# Side-chain chemistry at an antibody interface with a Katanobacteria ferredoxin-type protein

A helical glutamine, able both to donate and to accept hydrogen bonds, marks the binding site on the target, a 4Fe-4S ferredoxin-type domain-containing protein from Katanobacteria. Around it lie methionines, acidic residues and loops bearing nonpolar side chains. The binder is an antibody Fv, numbered sequentially along each chain. All structures and effects on binding described here are computed, not measured.

Target sequence: MGDKIHKVKINSEKCIACGVCMSNDPNFFKLNEEKNVTEIDYSAKKPDDYTLEMIAQMCPVGAIEIYDENGNLITPNI

Starting design: VH: QVQLQQSGAELVRPGTSVKISCKASGYTFTSPRLGWVKQRPGHGLEWIGDIFSRYGLENYNEKFKGKATLTADTSSSTAYMQLSSLTSEDSAVYFCATLGPPENYWGQGTTLTVSS VL: DIQMTQSSSSFSVSLGDRTTITCKASEDIGILLAWFQQKPGNAPRLLISGASIRQTGVPSRFSGSGSGKDYTLSITSLQTEDVATYYCQQFTMGLYTFGGGTKLEIK

Folding the sequences together gives this model.
């Protein structure tokens, strides 16, 4: 089973800028006020894989997408 | 479809241990955290802890440290909760659940009765 | 150690009425709050997360609001199937605390 996070992104069509992810890591997740969506600051230090998956699972709309090194979607898992 | 199937009701004596199982199907077992919740009449719902099997990491409510031990067997997609040194206060319904939205699924509950 | 308080343990309400259930956090939890419905003999069901985000399959008569420390679950046009116990839950830092529950009963 692929166990390594390779890519994380925000599905901007789902994102509602609710603030959950930004509350957990405000350096990595930033509000784009003009678009009213959360964006990732890829220049910031990425949270470790455990923390990142935990944050993604708290998103009420499943907007945080995490992929393994083979391109398979790890979360949302449904 | 996602299902969490728990082991059956237990009637046990004080001072013993019990192990309750939660078998998952319909999703990748290692992805969401799997949690355990205690429910006693008059006490509502209490979060016991969770296991993130991808990382082999557990997080416990401080109240349940030393009482509950959470494990998982990824090859059988089954989580376990062991409760030790049982007393009448441990008599409750216990649920397993993937409480993270949008992936919120619950087992059917396991009734534990601790009786002398 | 965040405590969640639901000040009313039960309400008696009439079918078709609007009902509001409240929940108070001991600390600022932002929008990291969920509402669950539980009917006797069943597991809890997630209704609302992120304080106001209705989950799939939840009727539109359920709504949530609040941030900071004070939260409400509103049920408009109460139906017989809404008779249940409702719990709030905070989920800051990946730790979970439930409120004591509020039971809705039909008059």
């Amino acid at each position: 089973m692929g166990d390594k996070i390779h890519k994380v992104k925000i599905n901007s069509e789902k994102c509602i800028a609710c603030g959950v992810c930004m509350s957990n890591d405000p350096n990595f997740f930033k509000l784009n006020e003009e678009k009213n969506v959360t964006e990732i600051d890829y220049s910031a230090k990425k949270p470790d894989d455990y923390t990142l998956e935990m944050i993604a699972q708290m998103c009420p709309v499943g907007a945080i997408e995490i992929y393994d090194e083979n391109g398979n979607l790890i979360t949302p898992n449904i | 479809q996602v299902q969490l199937q728990q082991s059956g009701a237990e009637l046990v004596r004080p001072g013993t241990s019990v192990k309750i199982s939660c078998k998952a199907s319909g999703y990748t077992f290692t992805s969401p955290r799997l949690g355990w919740v205690k429910q006693r009449p008059g006490h509502g719902l209490e979060w016991i802890g969770d296991i993130f099997s991808r990382y082999g990491l557990e997080n416990y409510n401080e109240k349940f440290k030393g009482k509950a031990t959470l494990t998982a067997d990824t090859s059988s997609s089954t989580a376990y909760m062991q409760l030790s040194s049982l007393t009448s206060e441990d008599s409750a319904v216990y649920f397993c659940a993937t409480l993270g939205p949008p992936e919120n699924y619950w087992g059917q509950g396991t009734t534990l009765t601790v009786s002398s | 150690d965040i405590q969640m308080t639901q000040s009313s343990s039960s309400f008696s309400v009439s079918l078709g009425d609007r009902t509001t259930i409240t929940c108070k956090a001991s600390e600022d939890i932002g929008i990291l709050l969920a509402w669950f419905q539980q009917k006797p003999g069943n597991a809890p069901r997630l209704l609302i997360s992120g304080a106001s985000i209705r989950q799939t399959g939840v009727p539109s008569r359920f709504s949530g609001s609040g941030s900071g420390k004070d939260y409400t679950l509103s049920i408009t046009s109460l139906q017989t199937e809404d008779v249940a116990t409702y719990y709030c839950q905070q989920f800051t830092m990946g730790l979970y605390t439930f409120g004591g529950g509020t039971k809705l009963e039909i008059k």

Initially, CDR-H1 meets that glutamine, Gln57, and the target's C-terminal tail, while CDR-H2 covers target Tyr50 and Glu53. CDR-H3 and the light chain reach the loops around target Val20 and Pro60. Each round is compared with the parent sequence, the best design so far. Mutations are always in the antibody, and contact partners without a chain label belong to the target.

## Heavy-chain Arg33Tyr

Heavy-chain Arg33Tyr makes binding far less likely, by the model. The arginine rests against Met54 and hydrogen-bonds to Gln57 through its backbone, whereas the variant cannot be placed reliably. A broad, rigid ring may fit poorly against this helix.

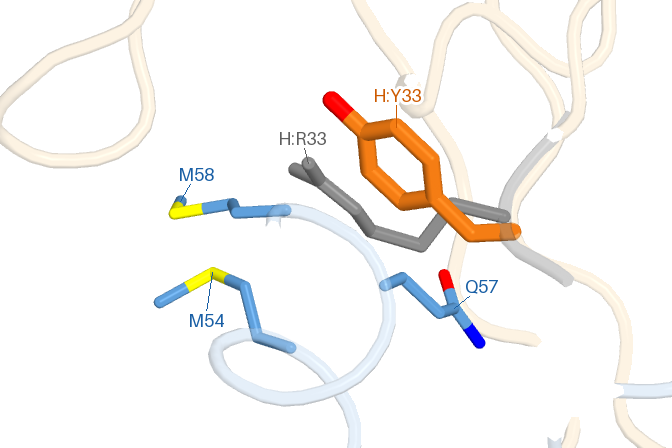
Heavy-chain Arg33Tyr is overlaid on the parent pose near target Met54, Gln57 and Met58, with the old side chain gray, the new one orange and target residues blue. Each close-up shows one of several predicted models, with close polar atoms joined by dashes; a bond that most other predictions lack is treated as absent in the text.

## Heavy-chain Ser31Asp and light-chain Ser49Tyr

Pairing heavy-chain Ser31Asp with light-chain Ser49Tyr sharply lowers the predicted likelihood of binding. Heavy-chain Ser31 hydrogen-bonds to Gln57 and the Ile74 backbone, while light-chain Ser49 grazes Pro60. No dependable arrangement emerges afterward. Either a carboxylate near Glu53 or bulk near Pro60 could be responsible.

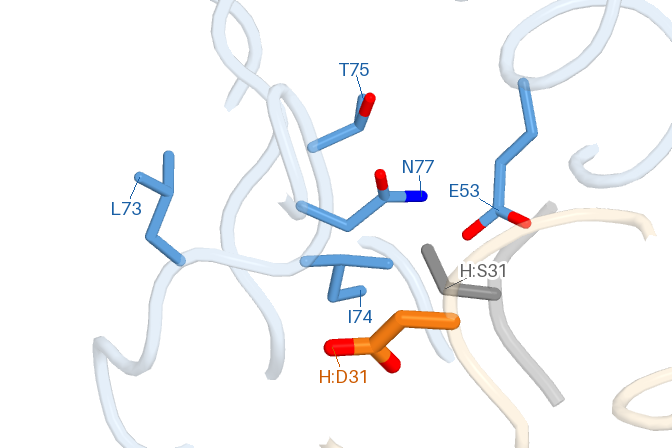
Heavy-chain Ser31Asp appears with target Glu53, Ile74 and Asn77.

## Heavy-chain Arg54Gly and light-chain Ile53Leu

With heavy-chain Arg54Gly and light-chain Ile53Leu, the model finds binding much less likely. The arginine forms a salt bridge with Glu53, and the isoleucine lies against Ile16 and Pro60. The variant's placement is uncertain. Glycine cannot supply the charge pair, a plausible cost that is not separable from the leucine's effect.

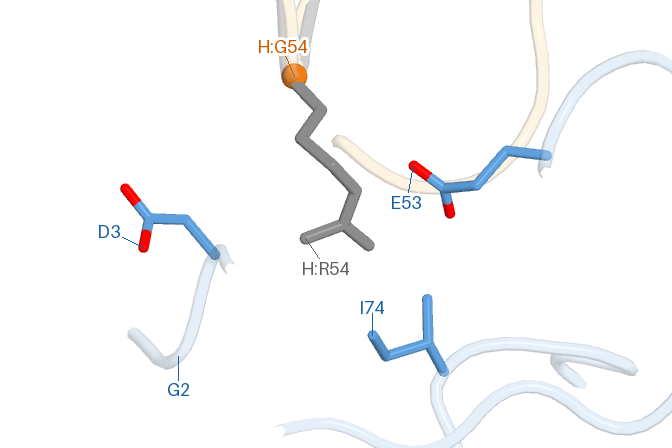
Heavy-chain Arg54Gly is overlaid on the parent pose beside target Asp3, Glu53 and Ile74.

## Heavy-chain Thr28Ala, Tyr55Arg, Gly100Asp and Tyr105Ser

Heavy-chain Thr28Ala, Tyr55Arg, Gly100Asp and Tyr105Ser leave the antibody far less likely to bind in the model. In the parent, heavy-chain Tyr55 lies across Asp49, Tyr50 and Glu53, hydrogen-bonding to Glu53 and the Asp49 backbone. The other three positions meet Asn77, Gln57 and Ile78, respectively. Without a credible new complex, no single loss can be blamed.

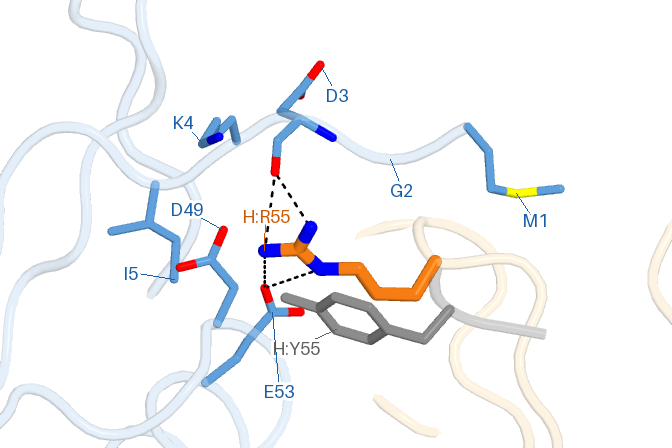
Heavy-chain Tyr55Arg is shown with target Ile5, Asp49 and Glu53.

## Heavy-chain Arg33Pro

Heavy-chain Arg33Pro leaves predicted binding about as likely as before, and the parent sequence stands. Proline keeps the Met54 contact and replaces the backbone hydrogen bond to Gln57 with packing. Heavy-chain Ser31 also loses its bond to Gln57, but light-chain Met93 gains Met54 and Met58. The added nonpolar contact may offset the lost bonds.

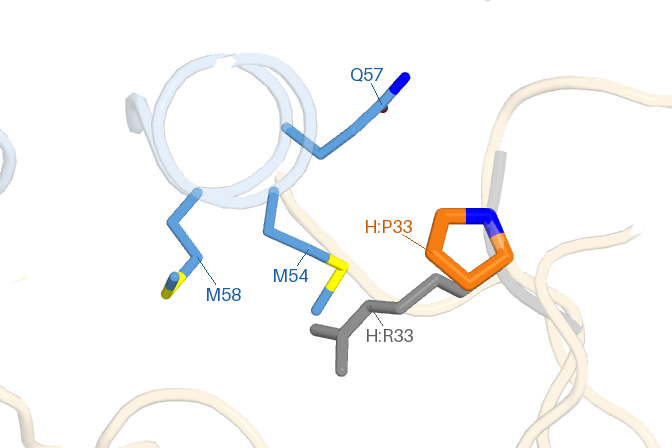
Heavy-chain Arg33Pro sits beside target Met54, Gln57 and Met58.

## Heavy-chain Tyr27Trp, Arg33Ser, Tyr55Arg and Gly100Asp

Combining heavy-chain Tyr27Trp, Arg33Ser, Tyr55Arg and Gly100Asp greatly reduces the computed chance of binding. The original residues reach Ile78 and the helix from Asp49 to Gln57, but their replacements yield no trustworthy pose. The last two mutations also occur in the fourth round, which makes them suspects without isolating either.

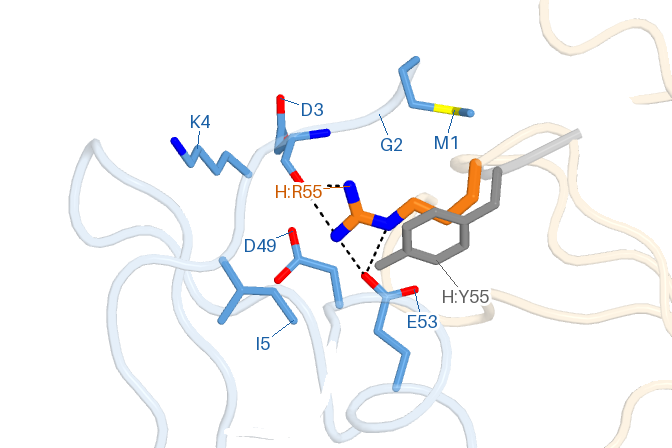
Heavy-chain Tyr55Arg is drawn with the target's N-terminal residues, Asp49 and Glu53.

## Heavy-chain Tyr55Val and light-chain Ser49Ile

The variant carrying heavy-chain Tyr55Val and light-chain Ser49Ile is far less likely to bind, by the model. Valine lacks the ring and hydroxyl that tyrosine offers Tyr50 and Glu53, while isoleucine enlarges a residue at the edge of Pro60. The new contacts are unresolved, so blaming the missing tyrosine remains an inference.

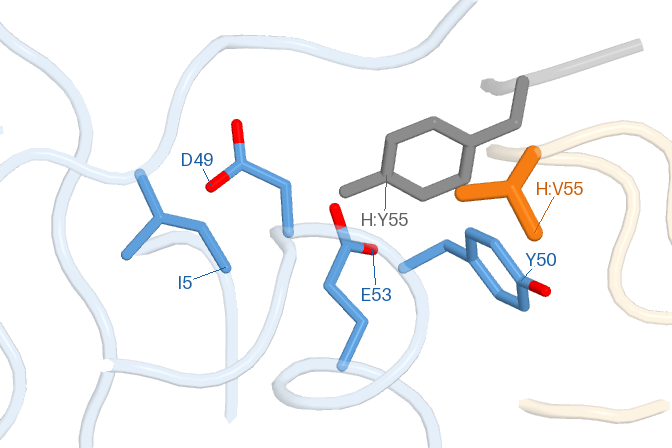
Heavy-chain Tyr55Val appears near target Asp49, Tyr50 and Glu53.

## Heavy-chain Thr28Lys, Thr30Ser, Arg54Asn and Gly100Asn

After heavy-chain Thr28Lys, Thr30Ser, Arg54Asn and Gly100Asn, the modelled likelihood of binding falls steeply. In the parent heavy chain, Thr28 bonds to target Asn77, Thr30 has no persistent partner, and Gly100 skims target Gln57. The variant has no convincing pose. As in the third round, the charge facing Glu53 disappears, which may contribute.

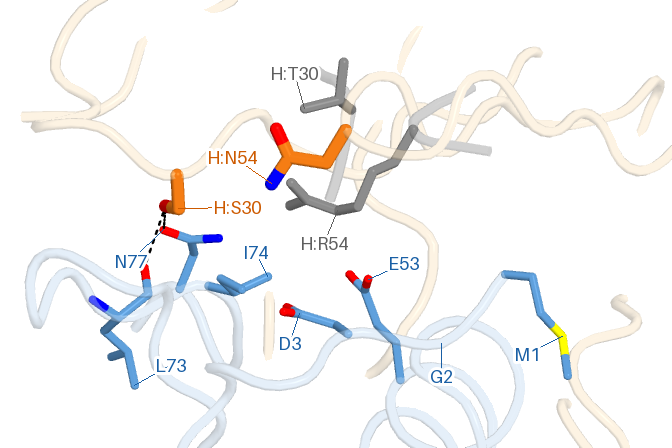
Heavy-chain Arg54Asn and Thr30Ser are shown with target Glu53, Ile74 and Asn77.

## Heavy-chain Arg54Lys and light-chain Ser49Ile

Heavy-chain Arg54Lys with light-chain Ser49Ile scarcely alters the predicted chance of binding, and neither is kept. Lysine preserves the Glu53 salt bridge and adds a hydrogen bond to the Asp3 backbone. The new isoleucine settles against Pro60, although light-chain Ile53 loses Pro60 and light-chain Ile31 loses Val20. This tolerance suggests that either positive side chain suits Glu53, and points to heavy-chain Tyr55Val as the seventh round's main liability.

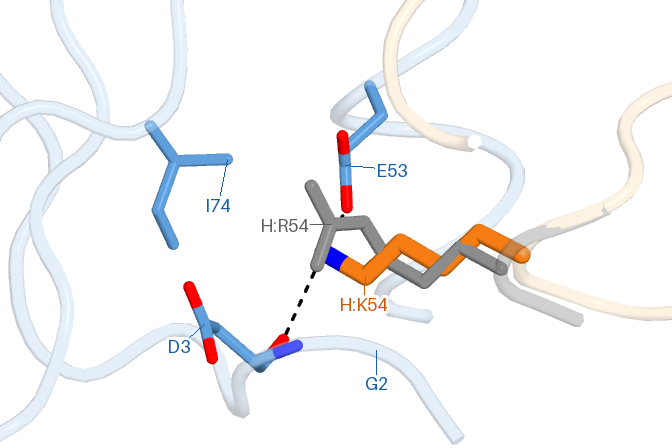
Heavy-chain Arg54Lys lies near target Gly2, Asp3 and Glu53.

## Heavy-chain Leu57Arg

Heavy-chain Leu57Arg makes the antibody more likely to bind, by the model, and enters the parent sequence. Both side chains lean on Tyr50, so the contacts do not explain the gain. Arginine may complement the acidic neighbourhood of Asp48, though no salt bridge appears.

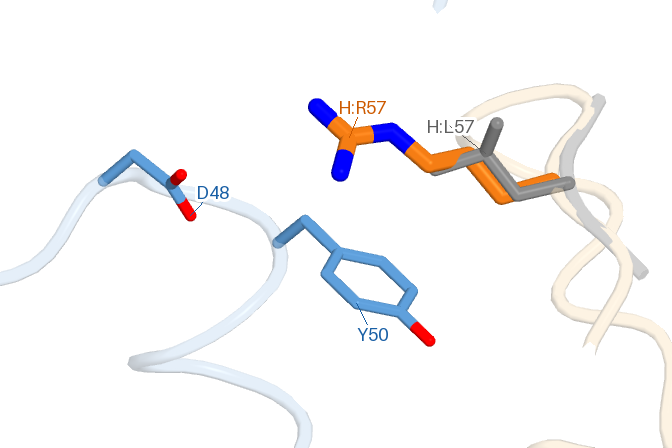
Heavy-chain Leu57Arg is drawn beside target Asp48 and Tyr50.

## Heavy-chain Arg33Pro, Pro101Gln, Pro102Ala and Glu103Tyr

Together, heavy-chain Arg33Pro, Pro101Gln, Pro102Ala and Glu103Tyr raise the predicted likelihood of binding, and all four are carried forward. Heavy-chain Gln101 retains the Met58 contact and adds a backbone-to-backbone hydrogen bond with Gln57, perhaps because glutamine has the amide hydrogen that proline lacks. Heavy-chain Ala102 rests on Val61, where proline only brushes that loop, and heavy-chain Tyr103 extends an Ile78 contact to Pro76.

Meanwhile, heavy-chain Pro33 packs against Gln57, giving up the arginine's hydrogen bond and Met54 contact. Heavy-chain Ser31 trades its earlier bonds for side-chain bonds to Glu53 and Gln57 and a backbone bond to Asn77. Arg33Pro alone is neutral in the starting design, which hints at a CDR-H3 contribution, but the gain belongs to the set.

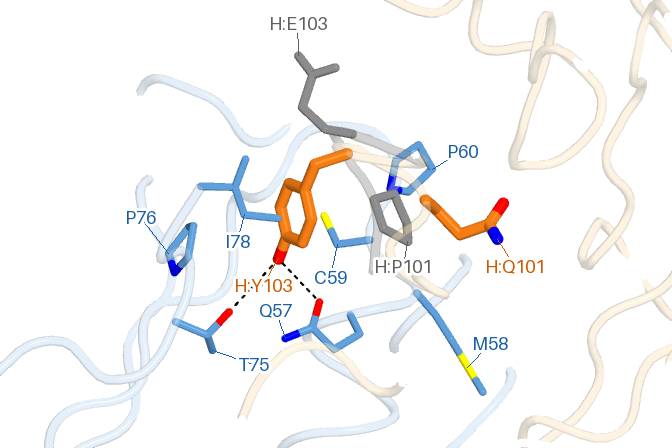
Heavy-chain Pro101Gln and Glu103Tyr appear with target Gln57, Met58, Pro76 and Ile78.

## Heavy-chain Pro32Tyr, Arg57Lys and Gly100Ser with light-chain Ser49Asn

Heavy-chain Pro32Tyr, Arg57Lys and Gly100Ser with light-chain Ser49Asn make binding less likely in the model. Tyrosine keeps proline's contacts with Gln57 and Ile78 and bonds to the Asn77 backbone, while the new serine bonds to Gln57. Lysine and asparagine maintain the Tyr50 and Pro60 contacts. However, heavy-chain Ser31 loses its bonds to Glu53, Gln57 and Asn77 while regaining one to Ile74, a trade that may outweigh the additions.

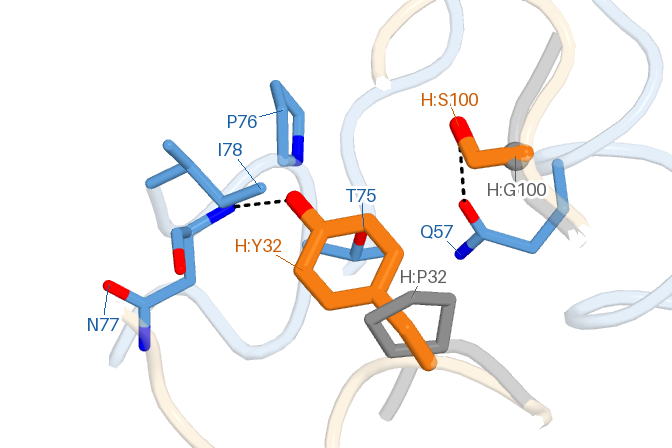
Heavy-chain Pro32Tyr and Gly100Ser are shown near target Gln57, Asn77 and Ile78.

## Light-chain Gly50Leu

Light-chain Gly50Leu lowers the computed chance of binding. Glycine hardly reaches Val20 and Pro60, whereas leucine engages both and Cys18. Yet heavy-chain Ser31 loses its Gln57 bond, heavy-chain Pro32 leaves Gln57, and heavy-chain Ala102 leaves Val61. Filling this space may shift the heavy chain out of position.

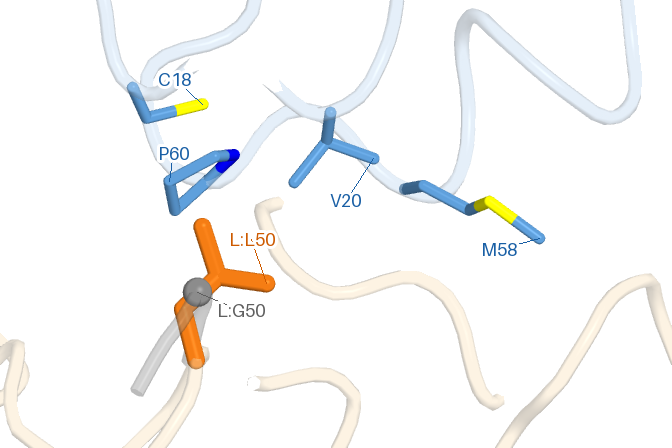
Light-chain Gly50Leu sits among target Cys18, Val20 and Pro60.

## Heavy-chain Tyr27Asn and Tyr103Leu with light-chain Ser49Asn and Gln55Tyr

With heavy-chain Tyr27Asn and Tyr103Leu plus light-chain Ser49Asn and Gln55Tyr, binding is predicted to be less likely. Both original tyrosines press against Ile78. Afterward, heavy-chain Asn27 only grazes it, heavy-chain Leu103 meets Asn77 instead, and heavy-chain Tyr105 also disengages. Light-chain Asn49 keeps Pro60, while light-chain Tyr55 finds no lasting partner. Reduced aromatic cover over Ile78 is a plausible cause.

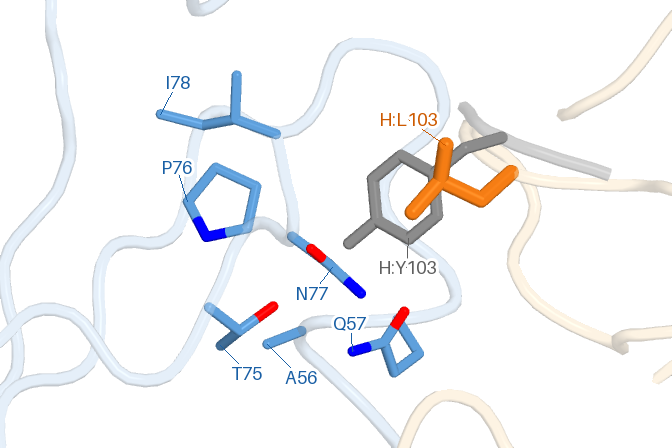
Heavy-chain Tyr103Leu is drawn with target Pro76, Asn77 and Ile78.

## Heavy-chain Pro32Leu and Ala102Pro

Heavy-chain Pro32Leu and Ala102Pro give an antibody that the model considers less likely to bind. Leucine reduces the packing against Gln57 and Ile78 to a faint Gln57 contact, and the restored proline meets Pro60 instead of Val61. Heavy-chain Ser31 again loses three hydrogen bonds. Both variants replacing heavy-chain Pro32 share this loss, suggesting that its ring positions the neighbouring serine.

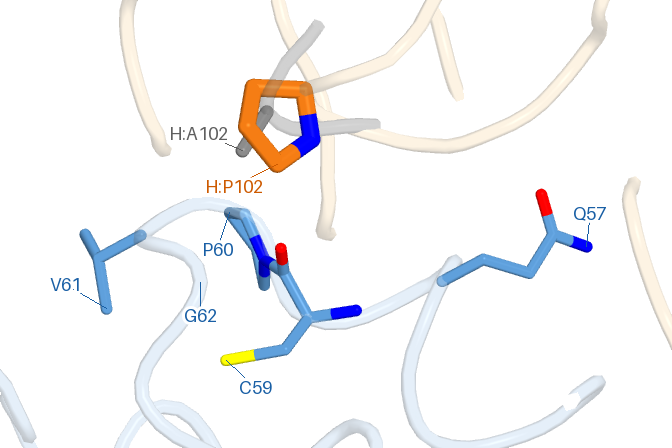
Heavy-chain Ala102Pro appears beside target Pro60, Val61 and Gly62.

## Heavy-chain Gly100Ser and light-chain Ile53Val

Heavy-chain Gly100Ser with light-chain Ile53Val makes binding more likely, by the model, and both are retained. Serine, like glycine, only skims Gln57. The shorter valine keeps Ile16 and Pro60 but gives up Cys18. These contacts do not explain the improvement, and neither mutation is tested alone.

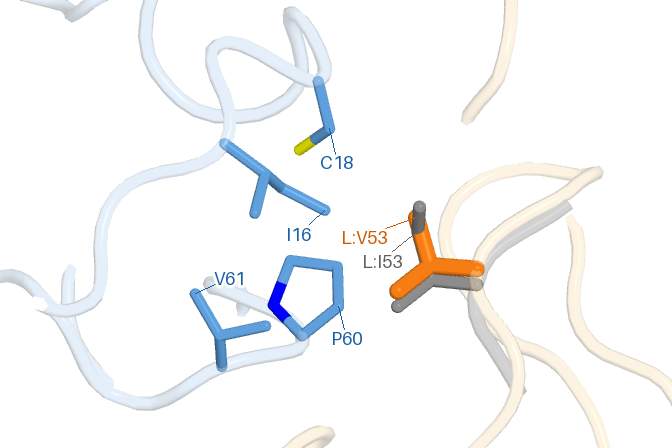
Light-chain Ile53Val is shown with target Ile16, Cys18 and Pro60.

## The resulting design and what the target asks of a binder

The best design combines heavy-chain Arg33Pro, Leu57Arg, Gly100Ser, Pro101Gln, Pro102Ala and Glu103Tyr with light-chain Ile53Val. By the model, it is far more likely to bind than the starting design, and its interface is predicted with confidence.

Final design: VH: QVQLQQSGAELVRPGTSVKISCKASGYTFTSPPLGWVKQRPGHGLEWIGDIFSRYGRENYNEKFKGKATLTADTSSSTAYMQLSSLTSEDSAVYFCATLSQAYNYWGQGTTLTVSS VL: DIQMTQSSSSFSVSLGDRTTITCKASEDIGILLAWFQQKPGNAPRLLISGASVRQTGVPSRFSGSGSGKDYTLSITSLQTEDVATYYCQQFTMGLYTFGGGTKLEIK

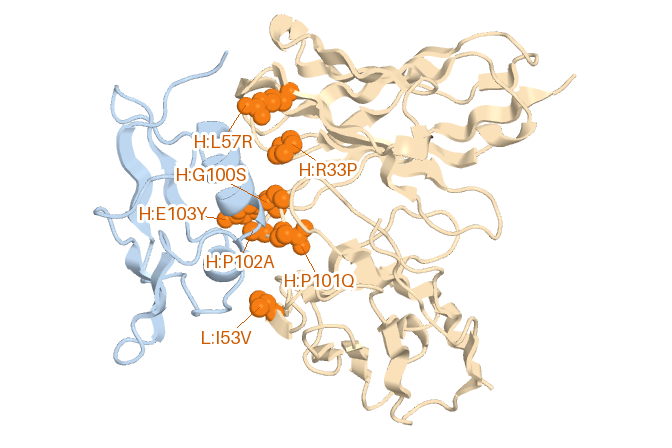
The whole final complex shows the target in pale blue and the antibody in pale orange, with side chains that differ from the start as orange spheres.

Around target Tyr50 and Glu53, the predictions favor tyrosine at heavy-chain 55, arginine or lysine at heavy-chain 54, and arginine at heavy-chain 57. At Gln57, they favor compact residues and hydrogen bonding, supplied by heavy-chain Ser31, Pro32 and Pro33 and the backbone of heavy-chain Gln101. The nonpolar tail around Ile78 appears to suit tyrosines at heavy-chain 27, 103 and 105. Small nonpolar side chains fit the loops, with heavy-chain Ala102 on Val61 and light-chain Val53 on Ile16 and Pro60.

The predictions disfavor tyrosine at heavy-chain 33 and leucine at light-chain 50. Less directly, combined mutations argue against removing the partners of Glu53, placing aspartate at heavy-chain 31 or 100, or replacing heavy-chain Pro32. Extra contacts appear to be a poor bargain when they disturb the hydrogen bonds around Gln57.